The target was a GatB/YqeY domain-containing protein from Aestuariimicrobium, possibly a single domain of a longer chain. Its binding site was largely helical and mixed charged side chains with aromatic and aliphatic ones. The partner was a minibinder of 65 residues.

Target sequence: MTIRDQIQSALTEAMKAQDTVAVGALRSALSAIGNAEALPVSIVPSAGAIESAVAFGSGESDRLLLDDDQQREVVEKEVAEREAAITHYDELGRSDASEKLRAEVATLRDLLAGRPHEA

Starting binder sequence: SMTQDEVENYADPAFRLLARIQASEDPDEKERNKRRLRRMIRTLRREATDPDVKRSIEALHKAVN

Computed backbone of the complex, before any changes:
Amino acid sequence: MTIRDQIQSALTEAMKAQDTVAVGALRSALSAIGNAEALPVSIVPSAGAIESAVAFGSGESDRLLLDDDQQREVVEKEVAEREAAITHYDELGRSDASEKLRAEVATLRDLLAGRPHEA
Amino acid sequence: SMTQDEVENYADPAFRLLARIQASEDPDEKERNKRRLRRMIRTLRREATDPDVKRSIEALHKAVN
């Protein structure tokens, strides 16, 4: 079971609980993993059909799926970005915004800690 | 127009995008994300009414430029 699978399960539970802060953090983490898995050459017409010539010779049939370690690195980056934003909000005296981000960080850190890597 | 909640939900991703810009070592990624952040700032400036939120948006603007 990957951290993506754990995020999907946590998202279902957060939606049932109407925990909108957790839902937002979990959707953002899933989107970040998906973006990291996006092909280097855009095959999706909406993302950049004009780049198809670069992908022609390499093919895009072999997706660049992240393993669990790589997925965890993406989630750790999501945490770090939020912690930097917390610092900005605290400097601005926006404790309401920083407290929301702290809750998001807690949600993501629980996922990182609650299911350690299985080698 | 956006509600205050919707503006806040849009502002948080903008601060996170700023953090990504500041941490990036890839000039093309930085410039792409700066353009995205500037678009988000334009929306936030138009929609925000709370003075504290407006101050946050101006901090974003200074940091990205």

On the target, one helix presented E78, E81, R82, A84, A85, H88, Y89 and L92, a loop supplied R94, and the next helix added A97, K100 and L101. The binder met this surface with its first and third helices. All structures and outcomes described here were computed, and none was measured. Each trial made one or more replacements in the template, meaning the best design up to that point, and was compared with it.

## Trial 1: S56D

S56, in the binder's third helix, formed a hydrogen bond with the target's loop residue R94. With aspartate in its place, the design was predicted to bind far worse. No reliable bound arrangement emerged, and the starting design remained the template.

An acid beside an arginine might seem a natural match, but a salt bridge needs suitable geometry. Aspartate is larger than serine, costlier to strip of water and poorly suited to the middle of a helix, and any of these may have outweighed the attraction.

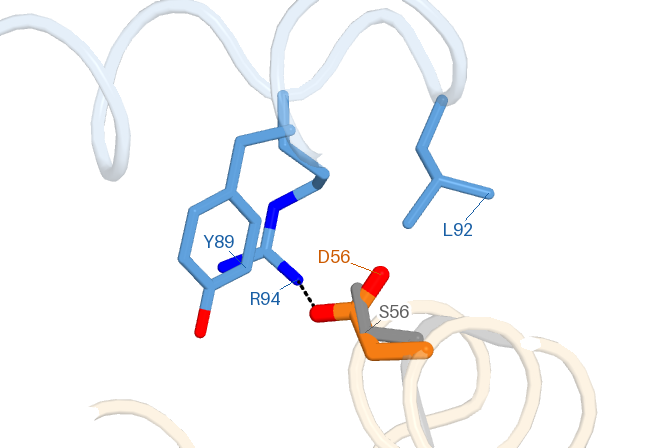
The S56D replacement near target Y89, L92 and R94, with the old side chain in gray, the new one in orange and target residues in blue. Each close-up shows one of several predicted models, with close polar atoms joined by dashes; some don't hold up in repeat predictions, and the text doesn't count them.

## Trial 2: R16W

In the first helix, binder R16 lay against target R82, bringing like charges together. Replacing it with tryptophan was predicted to impair binding severely, and the change was dropped.

The complex could no longer be modelled with confidence. Tryptophan removed the charge conflict, but its broad, rigid ring system may have been too much for the available space.

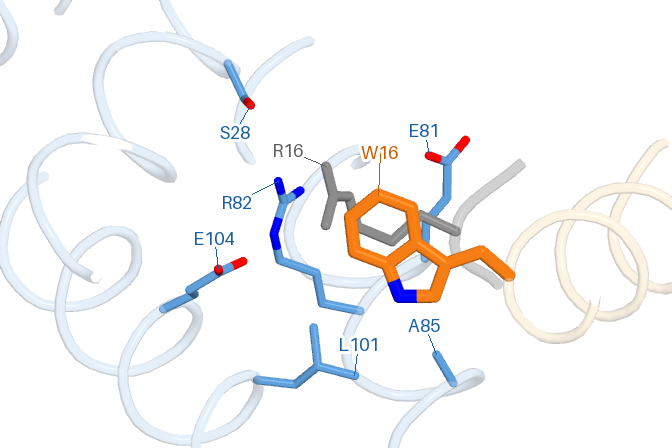
R16W, shown with target residues including E81, R82, A85 and L101.

## Trial 3: R55V

Binder R55 reached from the third helix to make a hydrogen bond with the backbone of target L92. The valine variant was a poorer predicted binder and was set aside.

V55 had no lasting contact with the target, and a separate hydrogen bond, from binder N9 to target K100, also disappeared. Valine has neither the reach nor the donor groups of arginine, and it is less favorable in a helix. The change may have shifted the seating of the whole binder.

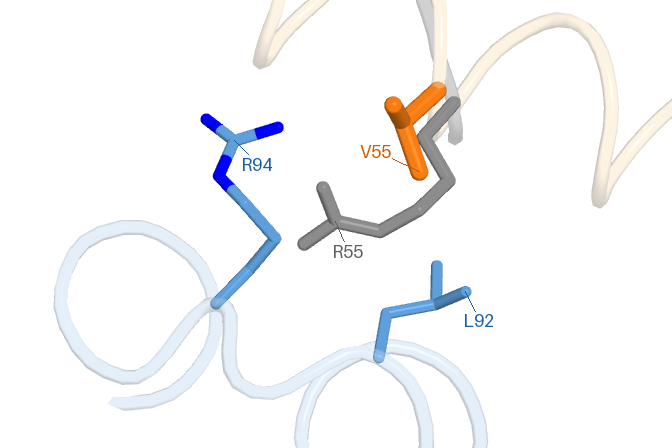
R55V beside target L92 and R94.

## Trial 4: V53A

V53, also in the third helix, only grazed target R94. Predicted binding was essentially unchanged when it became alanine, and the template kept its valine.

A53 made the same glancing contact. The extra methyl groups of valine apparently contributed little at this edge of the interface.

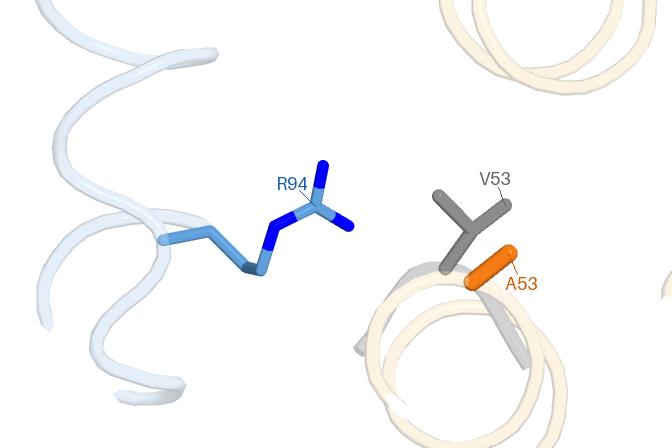
V53A next to target R94.

## Trial 5: R16I

Binder R16, with its positive charge pressed close to target R82, was this time replaced by isoleucine. The design was predicted to bind far better and became the template.

I16 rested against target E81 and R82, while binder D12 gained a packing contact with target Y89. Long charged side chains have hydrocarbon stems against which an aliphatic residue can settle. Isoleucine probably used that surface while relieving the repulsion. Since tryptophan had also removed the charge, the size and shape of the neutral residue seemed to matter as well.

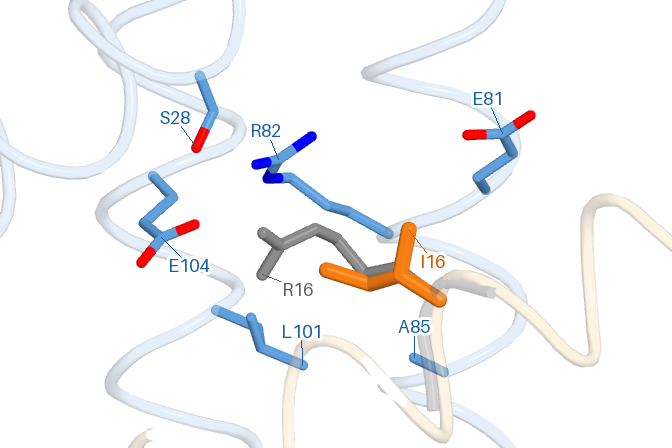
R16I among target residues including E81, R82, A85 and L101.

## Trial 6: I16V, R20Y and A59G

Three interface residues changed together. Binder I16 had contacted target E81 and R82, R20 had formed salt bridges with E78 and E81, and A59 had rested on L92. Predicted binding was sharply reduced, and none of the replacements was kept.

The variant had no well-defined position on the target. Valine offered less packing surface, tyrosine exchanged a flexible cation for a ring, and glycine removed a methyl group and could have loosened the third helix. This trial alone could not apportion the loss.

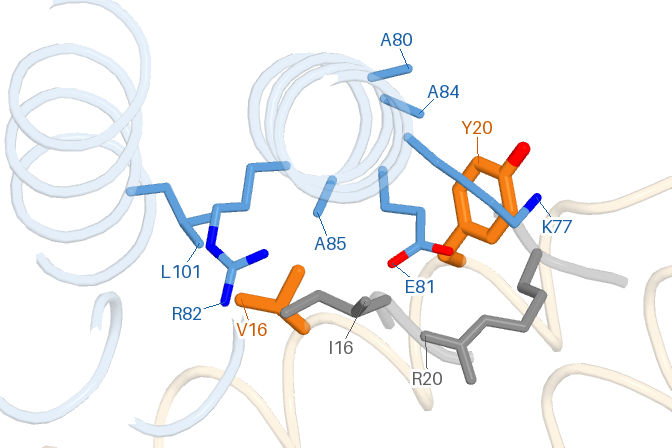
I16V and R20Y, with nearby target residues including K77, E81, R82 and A85.

## Trial 7: R20Y

Here tyrosine alone replaced binder R20, the first-helix residue that paired with target E78 and E81 and lay along the side of E81. The result was a much poorer predicted binder, so arginine stayed.

Again no dependable complex was obtained. Lost charge pairing, an ill-fitting ring or both could have been responsible. R20Y was thus enough to produce an outcome like that of the preceding trial, which left the individual effects of I16V and A59G unknown.

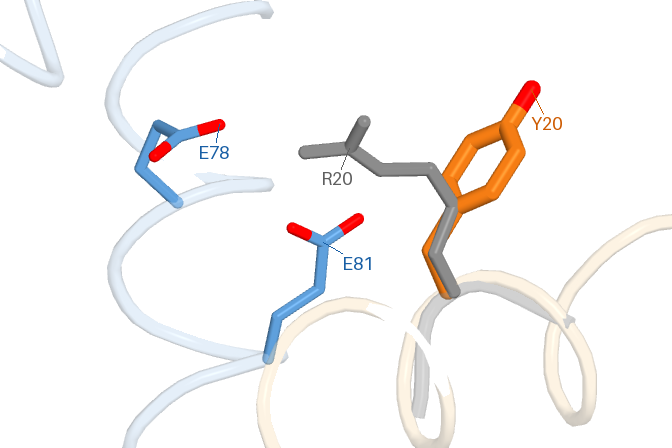
R20Y near target E78 and E81, with the variant laid onto the template's pose.

## Trial 8: D5E, Q22K and E25K

Binder D5, in the first helix, and E25, in the loop after it, had no persistent contact with the target, and Q22 merely brushed target H88. Together the replacements were predicted to improve binding, and all three entered the template.

None of the new side chains engaged the target steadily, so the contacts did not explain the gain. The lysines made the binder more positive, which might have suited the acidic residues of the site, and glutamate generally favors a helix more than aspartate does. No single replacement could be given the credit.

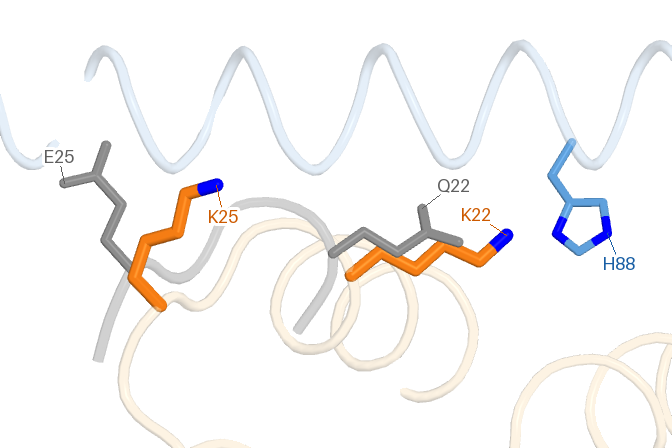
Q22K and E25K, shown with target H88.

## Trial 9: I57T

I57 lay in the binder's third helix, with no regular target partner. With threonine there, the design was predicted to bind much worse and was not retained.

T57 likewise stayed clear of the target, and binder F15 even gained a contact with target A85, so the interface offered no evident cause. Isoleucine may have supported the packing between the binder's own helices, a role that a smaller, polar residue would fill poorly.

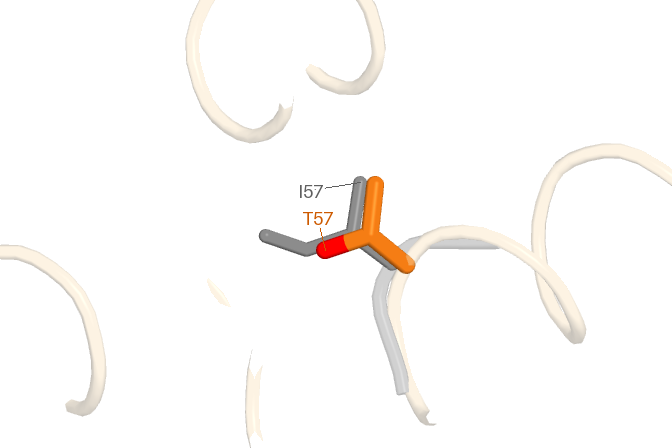
I57T, with no target residue close enough to be drawn.

## Trial 10: D12E, A19V and R20W

Binder D12 had a hydrogen bond to target Y89, a salt bridge to K100 and a contact with L101, although it sat near the like-charged E104. Farther along the first helix, A19 lay against target E81, and R20 paired with E78 and E81. The combined change was predicted to impair binding greatly, and the template stood.

No convincing docked structure was found. Every replacement added bulk at an existing contact. Glutamate might have overshot the partners of D12, valine might have crowded E81, and tryptophan put another ring at position 20, but their effects could not be separated.

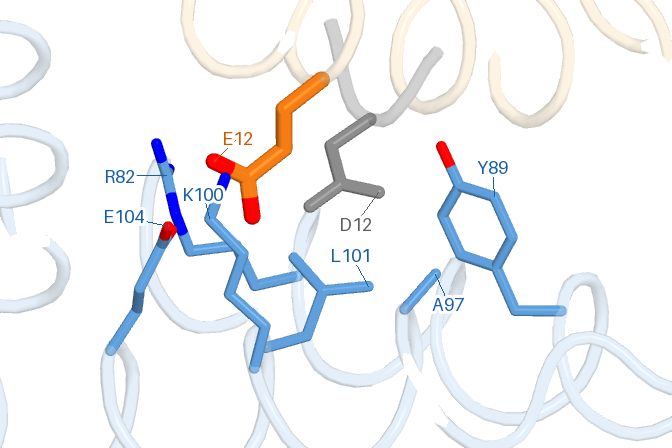
D12E amid target residues including Y89, K100, L101 and E104.

## Trial 11: F15S, V53K and A59L

Binder F15 nestled against target H88, Y89 and L92. In the third helix, V53 lightly touched target R94 and A59 met L92. Predicted binding was drastically reduced in this variant, which was discarded.

Its placement on the target was uncertain. Serine could not have covered the aromatic and aliphatic patch as phenylalanine did, lysine brought a positive charge toward R94, and leucine needed more room than alanine. Each was a plausible cause, and none was tested alone.

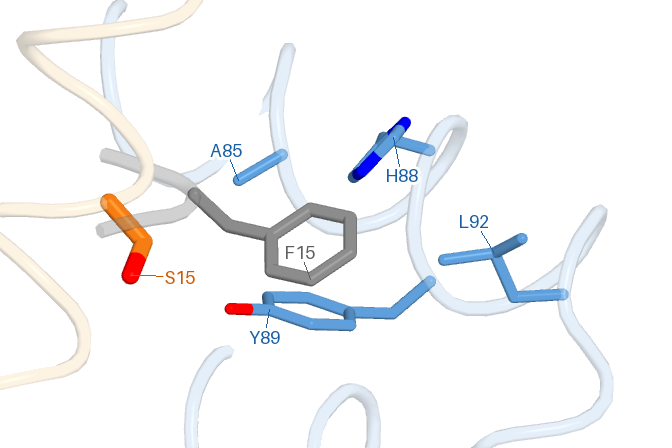
F15S facing target A85, H88, Y89 and L92.

## Trial 12: R20H

Histidine was substituted for binder R20, the salt-bridge partner of target E78 and E81. This design was predicted to bind far worse, leaving the template as it was.

H20 still lay against E81 and formed a hydrogen bond with it, but the salt bridges were gone. Histidine is shorter than arginine and mostly neutral. As with tyrosine, the loss of charge could not yet be distinguished from the arrival of a rigid ring.

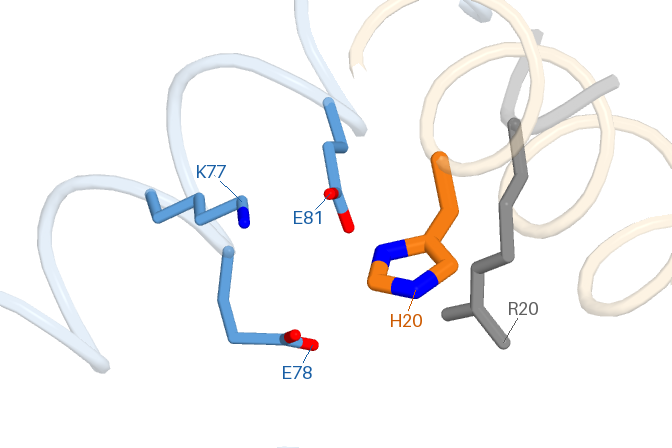
R20H near target K77, E78 and E81.

## Trial 13: P13M

Binder P13 sat within the first helix, between D12 and F15, without a steady target contact of its own. Methionine made the design a better predicted binder, and it was carried forward.

M13 did not engage the target either, although the backbone of binder D52 gained a hydrogen bond to target R94. Proline lacks the amide hydrogen that a regular helix requires. Removing it probably let the first helix present its contact residues more favorably.

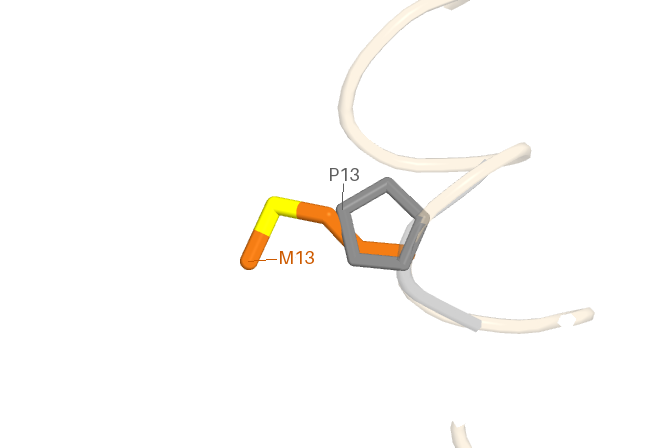
P13M, which had no target residue near enough to show.

## Trial 14: L18K

In the template, binder L18 made only a marginal contact with target H88 from the first helix. Lysine left predicted binding about the same and was not adopted.

K18 lay more fully against H88. Its hydrocarbon stem could presumably stand in for leucine while the charged tip stayed in water, but the closer contact brought no clear benefit.

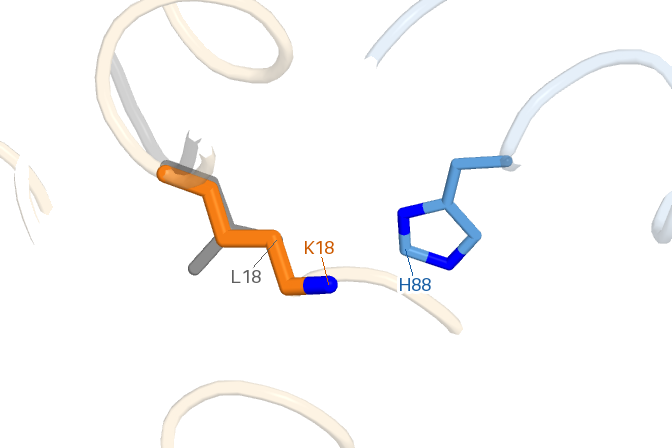
L18K alongside target H88.

## Trial 15: R20A

Binder R20, still paired with target E78 and E81, was cut back to alanine. Predicted binding was virtually unchanged, and the template retained arginine.

A20 kept a packing contact with E81 but had no salt bridges, while binder R55 regained its hydrogen bond to the backbone of target L92. The charge pairs were therefore dispensable in this template, perhaps because they were exposed to water or because the regained bond compensated. This suggested that tyrosine and histidine had suffered more from their shape than from the missing charge, although both had been tried in earlier templates.

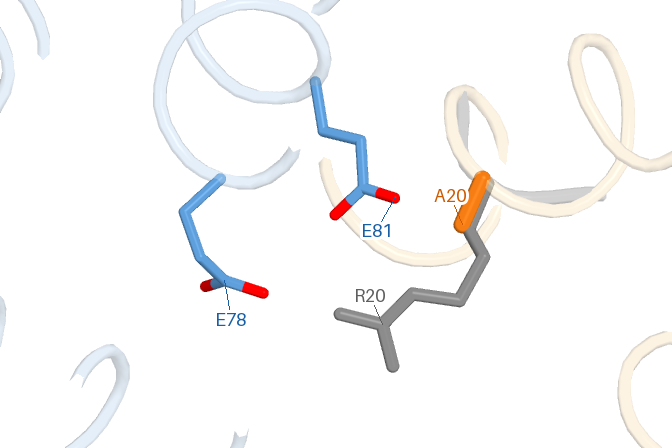
R20A opposite target E78 and E81.

## Trial 16: R20V

Valine took the place of binder R20 and its salt bridges to target E78 and E81. The replacement was predicted to impair binding and was not kept.

Like alanine, V20 touched E81 without any charge pairing, so the missing salt bridges could not readily explain the difference between them. Valine branches close to the backbone and favors a helix less. Across the series, position 20 seemed to accept a small or flexible helix-forming residue more readily than a branched or ring-bearing one.

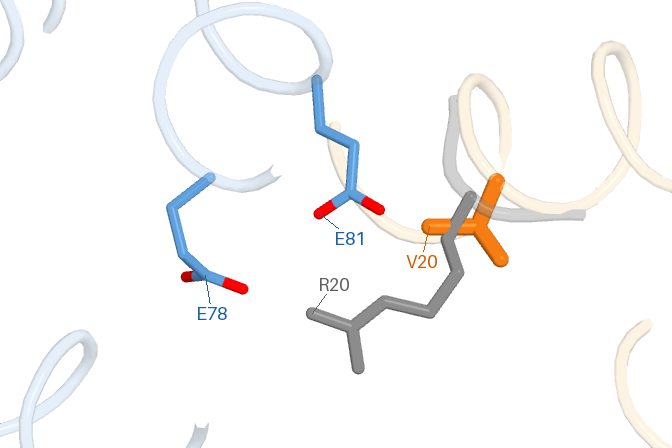
R20V in the vicinity of target E78 and E81.

## The resulting design

The best design overall was the template from trial 13, carrying D5E, P13M, R16I, Q22K and E25K. It was predicted to bind far better than the starting design, and its interface was modelled with confidence. Of the five new residues, only I16 was in steady contact with the target.

Final binder sequence: SMTQEEVENYADMAFILLARIKASKDPDEKERNKRRLRRMIRTLRREATDPDVKRSIEALHKAVN

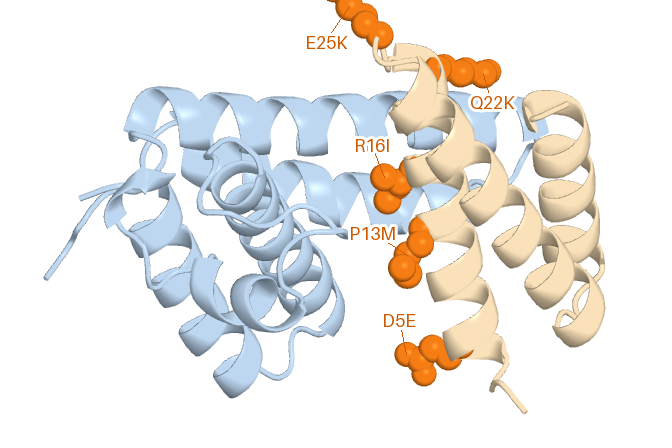
The whole final complex, with the target in pale blue, the binder in pale orange and the side chains that differ from the start as orange spheres.

## What the target favored

The predictions favored an interface carried mainly by the binder's first helix. N9 and D12 supplied polar partners for target K100, D12 also engaged Y89 and L101, and the aromatic F15 covered H88, Y89 and L92. The small A19 lay against E81. These roles rested chiefly on the modelled contacts, since none of these residues was replaced alone.

The firmest preferences lay at binder positions 16 and 20. Opposite target R82, the medium-sized aliphatic isoleucine did far better than arginine, and tryptophan did far worse. Opposite E78 and E81, arginine or alanine served, whereas tyrosine, histidine and, less severely, valine were disfavored.

In the third helix, D52 and the small, neutral S56 met target R94, and A59 rested on L92. The predictions argued against aspartate at position 56 and valine at 55, while positions 18 and 53 tolerated the replacements tried. Away from direct contact, they favored methionine over proline at 13, the hydrophobic isoleucine over threonine at 57, and E5, K22 and K25 as a group. Overall, they favored well-supported helices with closely fitting side chains, and avoiding both a positive charge against R82 and rings at positions 16 and 20.